The binder covered a surface of a bacterial RidA family protein made up of a charged helix, the glycine-rich loop after it and an acidic stretch near the C-terminus. The structures and binding outcomes described here were predicted, with no affinity measurements behind them.

Target: MPFQKFHTTQVTAGAGSYSQALLAGRTLYLSGQTGEGLDGAPPARGDAAAQARQACENIRQLLAEAGGDLSHVVKLTNYITDRAYRKPVYAVIAEYFGPHAPASTGVIVDGLASEDFLVEIDATACIPEAGEENED

Starting minibinder: SRRAMDIKLGLIILPKAKRTMSGAKNKRERYLARRIFENAERLFRENGMEESAREAEELANRAKQ

The predicted pose of the binder on its target:
């Protein structure tokens, strides 16, 4: 089986249509994360920084459930609905990922899945396998 | 606060690790459970939750076989 799927235990949005995380070899692919909490908490309306913070916390949780952490993220793709949101969003991203410095792409998009979503963050990580670690 | 979010995360992932360990059928699944326990231990210990950290640490050690 070349793939291992992960699902959070709190909330599964769109259950049956996509996986929240999927491990292929050492590469963990996360579904894009918005300002909606994994527990279903609604996004902070009009507050792109707060939404970015929730998205980063979602990513941190999904990584932790897959046995990883933020240091394992190698790529971020950031979708933002307004250029004015870039500065507050990237300040939050730097708070979470600055020490790790993943490769990053940022784009301005016309919209996301809901009008309430101002930011979506897509992360890809590399998780160490059993038997490939000397310090474990 | 960061402390509150760390503790919440630890409390979320600890039961996941227990279920993963209980259902583990191979070394890979036991290794996953161990890593999640270690994540929980770190989150708890860094935030002064020593009793919870010790529980997670003990369970991580059990997952090593």
């Amino acid at each position: 089986m070349p793939f291992q799927k992960f699902h959070t235990t709190q909330v599964t949005a769109g259950a049956g249509s996509y996986s929240q995380a999927l491990l292929a070899g050492r590469t963990l692919y996360l579904s894009g994360q918005t300002g909606e909490g994994l527990d279903g908490a609604p996004p902070a309306r009009g507050d792109a920084a707060a939404q970015a913070r929730q998205a980063c916390e979602n990513i941190r949780q999904l990584l932790a459930e897959a046995g990883g952490d933020l240091s394992h993220v190698v790529k971020l793709t950031n979708y933002i609905t307004d250029r004015a949101y870039r500065k507050p969003v990237y300040a939050v991203i730097a708070e979470y990922f600055g020490p790790h410095a993943p490769a990053s792409t940022g784009v301005i998009v016309d919209g996301l899945a809901s009008e309430d979503f101002l930011v979506e963050i897509d992360a890809t990580a590399c998780i160490p396998e059993a038997g490939e670690e000397n310090e474990d | 606060s960061r402390r509150a979010m760390d503790i919440k995360l630890g409390l979320i992932i600890l039961p996941k690790a227990k279920r993963t360990m209980s259902g583990a059928k191979n070394k890979r699944e036991r290794y996953l459970a161990r890593r999640i326990f270690e994540n929980a231990e770190r989150l708890f210990r860094e935030n002064g939750m020593e009793e919870s950290a010790r529980e997670a640490e003990e369970l991580a050690n059990r997952a090593k076989q």

The binder's first helix lay along target residues E57 to E65, and its second reached A64 to G68 and E129 to E133. Each design was compared with the reference, the best sequence up to that point.

With M to R at position 5, recognition of the target was predicted to improve. In the first helix, methionine had only rested against target E57. Arginine kept that contact and added a salt bridge, which probably outweighed the nearby positive charge of target R53 and the loss of binder L9's contact with A64. This design became the reference.

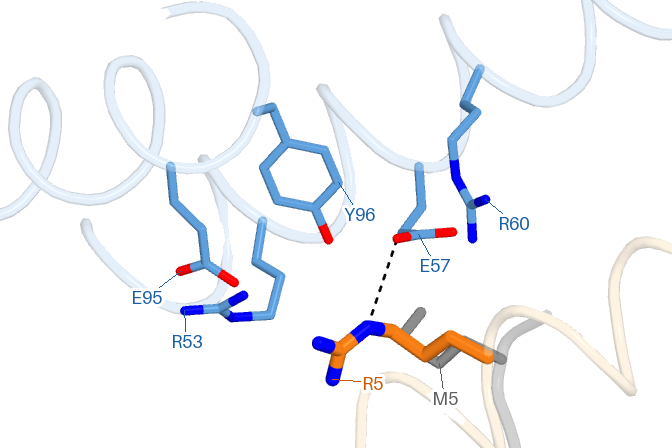
M to R at position 5 near target R53, E57 and R60, with the old side chain gray, the new one orange and target residues blue. Each close-up shows one of several predicted models, with close polar atoms joined by dashes; the description keeps to bonds found in a majority of the models.

Given L to P at position 9 and I to T at position 12, the model expected greatly diminished binding. L9 had lain against target R60 and Q61, and I12 against Q61, but the mutant could not be placed reliably. Proline disrupts helices and threonine offers less nonpolar surface, so either could have contributed.

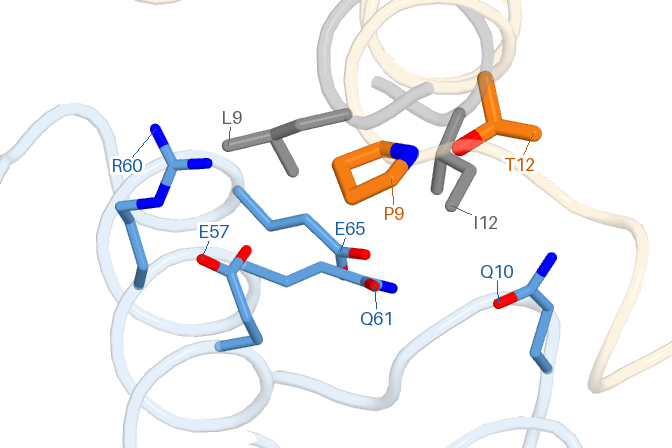
L to P at position 9 and I to T at position 12, overlaid on the reference pose near target R60 and Q61.

On R to M at position 2 with I to N at position 12, predicted binding went down sharply. R2 had no stable partner in the reference, and methionine only grazed target R60 and E95. N12 hydrogen-bonded to target Q61, possibly a poor exchange for isoleucine's packing, since water competes for such bonds.

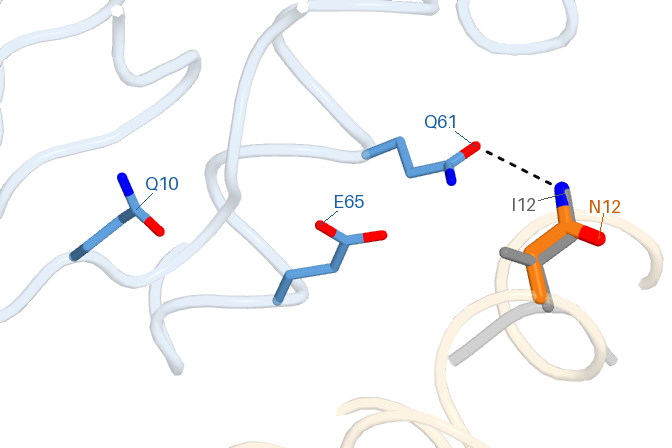
I to N at position 12, beside target Q10, Q61 and E65.

When K to R was made at position 16, modelled recognition deteriorated. Both residues leaned on target E65. Arginine formed a salt bridge there but lacked lysine's hydrogen bond to the backbone of target H7, suggesting that a new charge pair need not repay what it displaces.

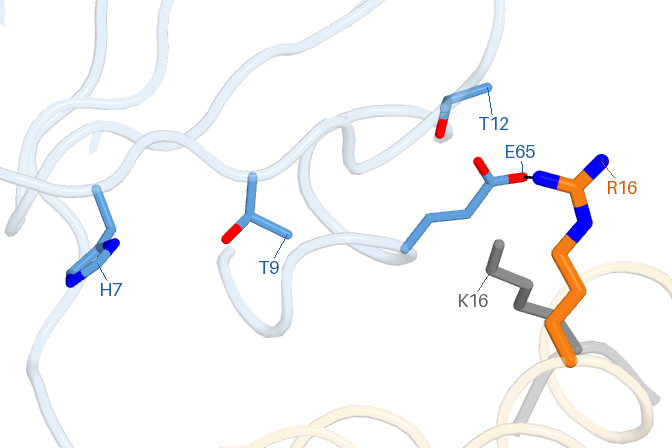
K to R at position 16, near target H7 and E65.

Given A to E at position 4 and A to G at position 17, expected binding was essentially unaltered. Neither first-helix position touched the target consistently, before or after, and the reference stayed.

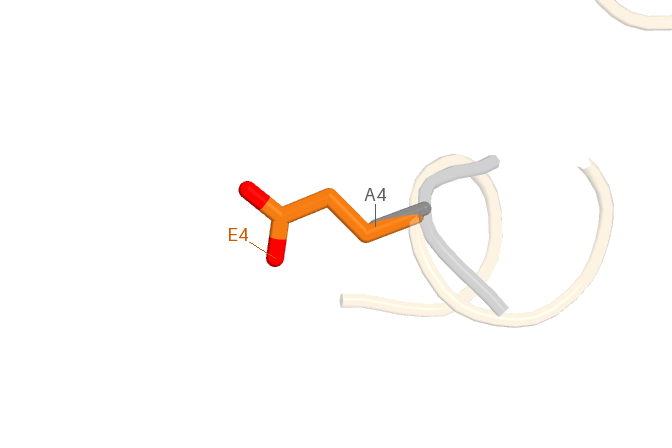
A to E at position 4, with no target residue close enough to draw.

For R to Q at position 2, R to V at position 5 and L to A at position 9, computed binding fell steeply. No dependable pose emerged. Valine could not replace R5's salt bridge to target E57, and alanine offers little of leucine's reach toward R60 and Q61, so the helix plausibly lost its anchoring.

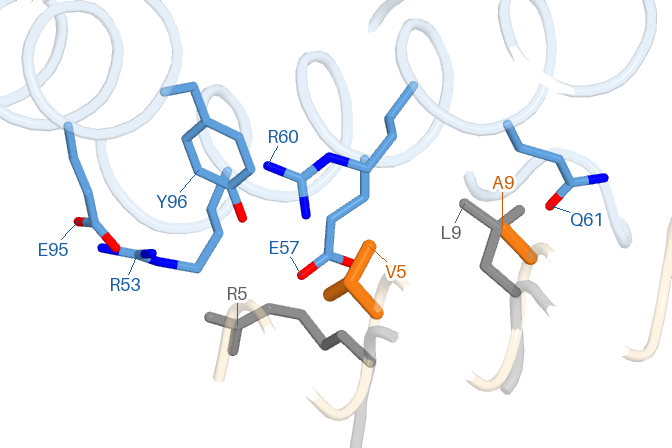
R to V at position 5 and L to A at position 9, with target E57, R60 and Q61.

With R to E at position 2, R to P at position 5 and I to L at position 12, recognition was predicted to deteriorate severely. E2 found no steady partner, and P5 merely brushed target E57 and R60. L12 packed against target Q10 and Q61, and contacts appeared elsewhere, but these apparently could not offset a lost salt bridge and a proline in the helix.

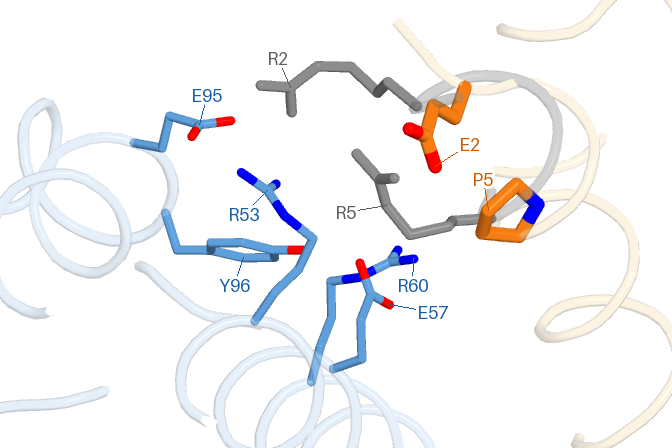
R to P at position 5 and R to E at position 2, near target E57, R60 and E95.

Given A to E at position 4, N to I at position 39 and M to E at position 49, the model expected improved binding. Positions 4 and 49, the latter in a loop, stayed clear of the target. In the second helix, N39 had hydrogen-bonded to the backbone of target A64 and G68, whereas isoleucine packed against A64 and G67, small residues that let a nonpolar group approach closely. All three mutations entered the reference.

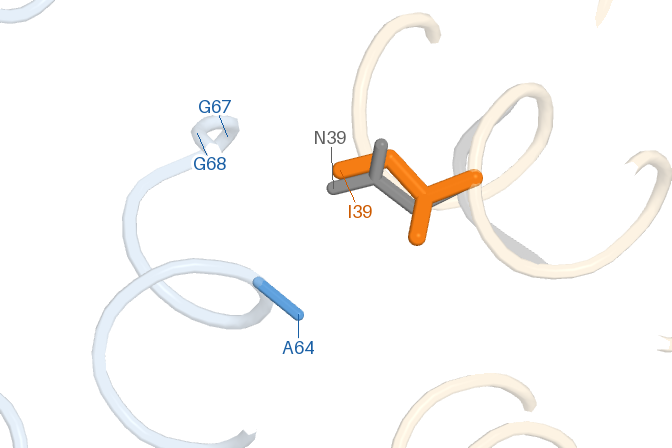
N to I at position 39, beside target A64, G67 and G68.

On R to A at position 5, K to R at position 16 and Y to F at position 31, predicted binding dropped far. A5 lost the salt bridge to target E57. R16 paired with target E65, as lysine also did in this reference, while F31 kept target E129 and A130 but lost E133. Each mutation may have shared the blame.

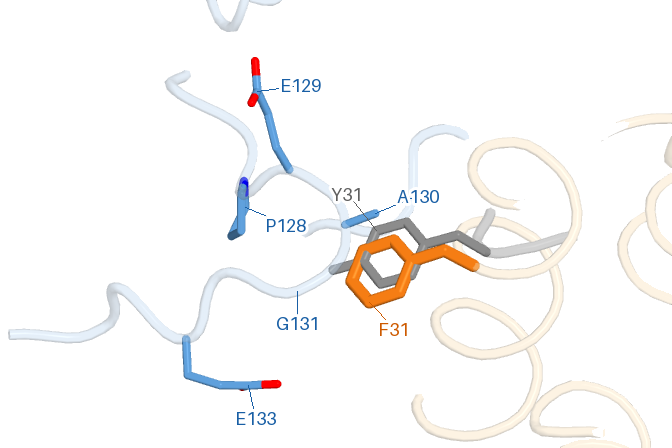
Y to F at position 31, near target E129, A130 and E133.

When R to H at position 5 was combined with K to T at position 16, modelled recognition weakened. The new residues still touched target E57 and E65, respectively, but neither made a salt bridge. Contact alone seemed insufficient at these glutamates.

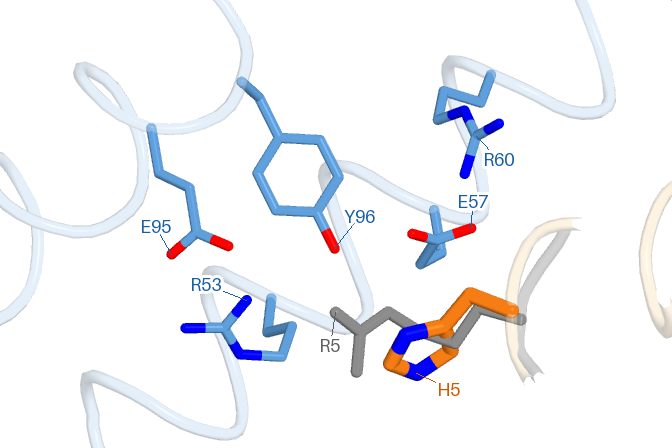
R to H at position 5, near target R53, E57 and R60.

Given T to I at position 20 and Y to I at position 31, expected binding was improved. Position 20 had no lasting target contact either way. Y31 had lain against target E129, A130 and E133, whereas the smaller isoleucine met A130 and N134. Binder R35 also moved its backbone hydrogen bonding from target G67 to P128 and E129, perhaps a better fit to this stretch. Both mutations were carried forward, their individual effects unresolved.

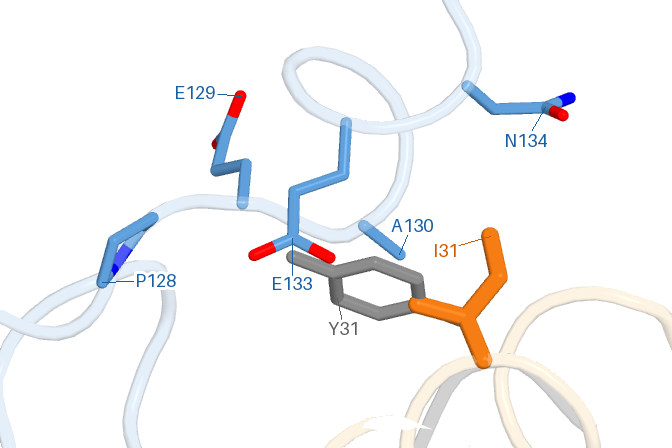
Y to I at position 31, with target E129, A130, E133 and N134.

For L to V at position 9, I to T at position 13 and K to L at position 16, computed binding went down heavily. The binder had no trustworthy placement. The mutations trimmed the side chains against target R60, Q61 and A64 and removed the charge facing E65, probably loosening much of the first helix.

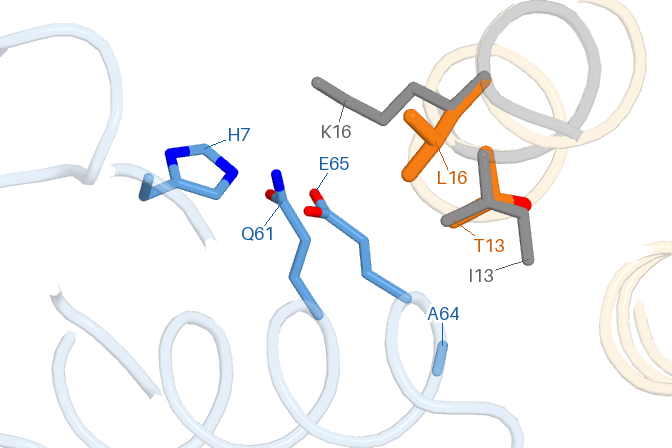
K to L at position 16 and I to T at position 13, overlaid on the reference pose near target A64 and E65.

With I to N at position 39, recognition was predicted to deteriorate. This reversion exchanged packing on target A64 and G67 for a hydrogen bond to the G68 backbone. Made alone, it supported a contribution from isoleucine to the earlier three-mutation gain.

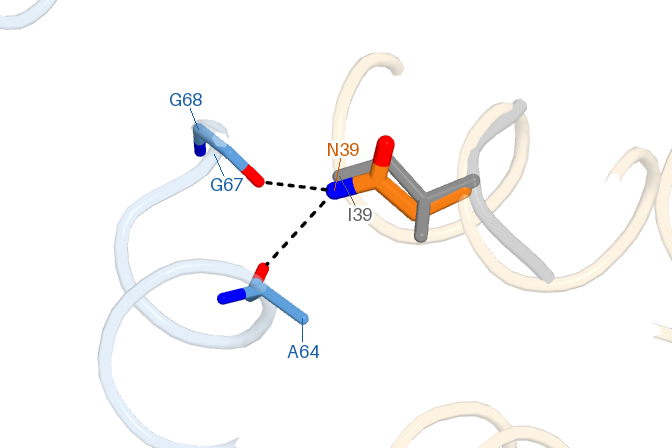
I to N at position 39, beside target A64, G67 and G68.

Given I to W at position 12 and R to D at position 35, the model expected much poorer binding. It settled on no reliable pose. R35 had packed against target G67, P128 and E133, bonded to the backbone of P128 and E129, and formed a salt bridge with E133. Aspartate would bring negative charge to that acidic stretch, while tryptophan might crowd target Q61, where I12 had rested.

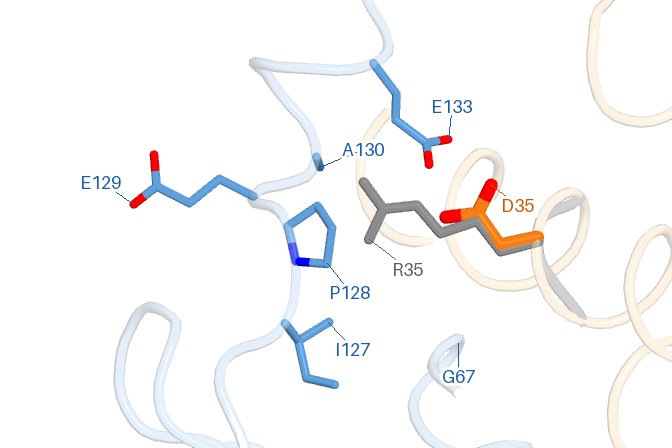
R to D at position 35, overlaid on the reference pose near target P128, E129 and E133.

On R to E at position 42, predicted binding went down. This second-helix arginine had only skimmed target D69, and glutamate made no stable contact. So faint a contact explained little, though longer-range repulsion from D69 was a possible cause.

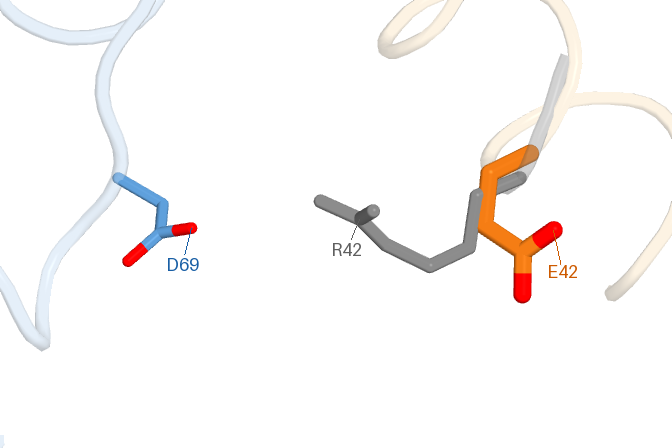
R to E at position 42, near target D69.

When L to V was made at position 9 alone, modelled recognition declined. Leucine had packed against target R60 and Q61, but valine hardly reached them or E57. Being shorter and less suited to helices, it probably fitted less well despite remaining nonpolar.

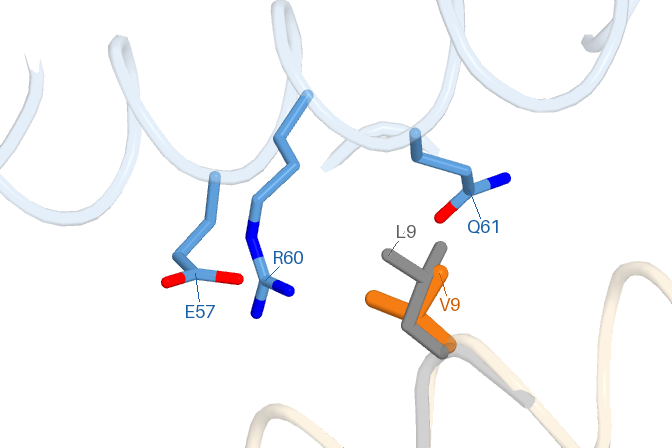
L to V at position 9, with target E57, R60 and Q61.

Given R to G at position 5 and I to Y at position 36, expected binding was greatly diminished. No convincing pose was found. Glycine removed the partner of target E57 and may have loosened the helix, while tyrosine may have been too bulky where I36 had packed against target E65.

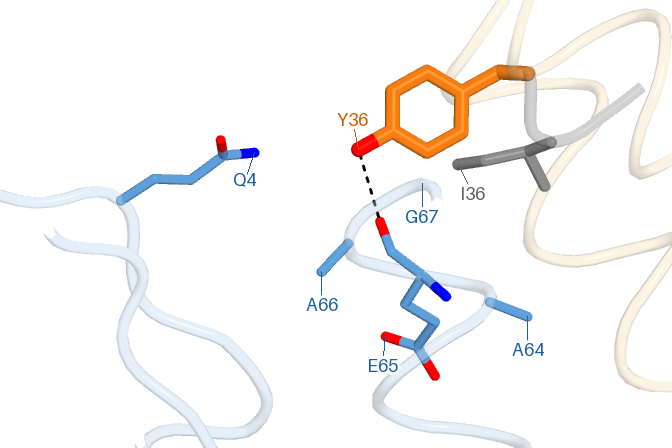
I to Y at position 36, near target A64, E65, A66 and G67.

The best design carried E4, R5, I20, I31, I39 and E49. Its predicted binding far exceeded that of the start, and its interface was modelled with confidence.

Final minibinder: SRRERDIKLGLIILPKAKRIMSGAKNKRERILARRIFEIAERLFRENGEEESAREAEELANRAKQ

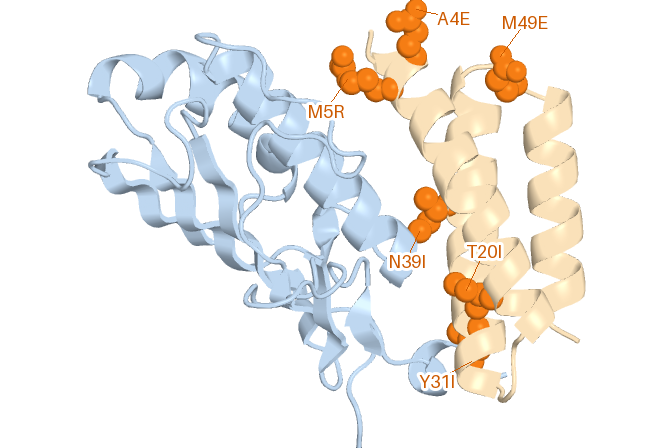
The final complex, with the target pale blue, the binder pale orange and side chains differing from the start as orange spheres.

For this target, the predictions favored charged binder residues facing opposite charges: R5 against E57, K16 against E65, D6 against R60, and R34 and R35 against E133, although positions 6 and 34 were never varied. Between them, they favored medium-sized nonpolar side chains: L9 and I12 over target R60 and Q61, I13 and I39 at A64, I36 at E65, L32 at A66 and I31 at A130. Single mutations gave the firmest support, to R5, L9, K16, I39 and the peripheral R42. The predictions argued against shortening L9, exchanging K16 for arginine, trading nonpolar packing for a hydrogen bond at 39, or putting an acid at 42. On the weaker evidence of combined mutations, they also disfavored proline in the first helix, an uncharged residue at 5, polar residues at 12, an acid at 35, and large aromatics at 12 or 36.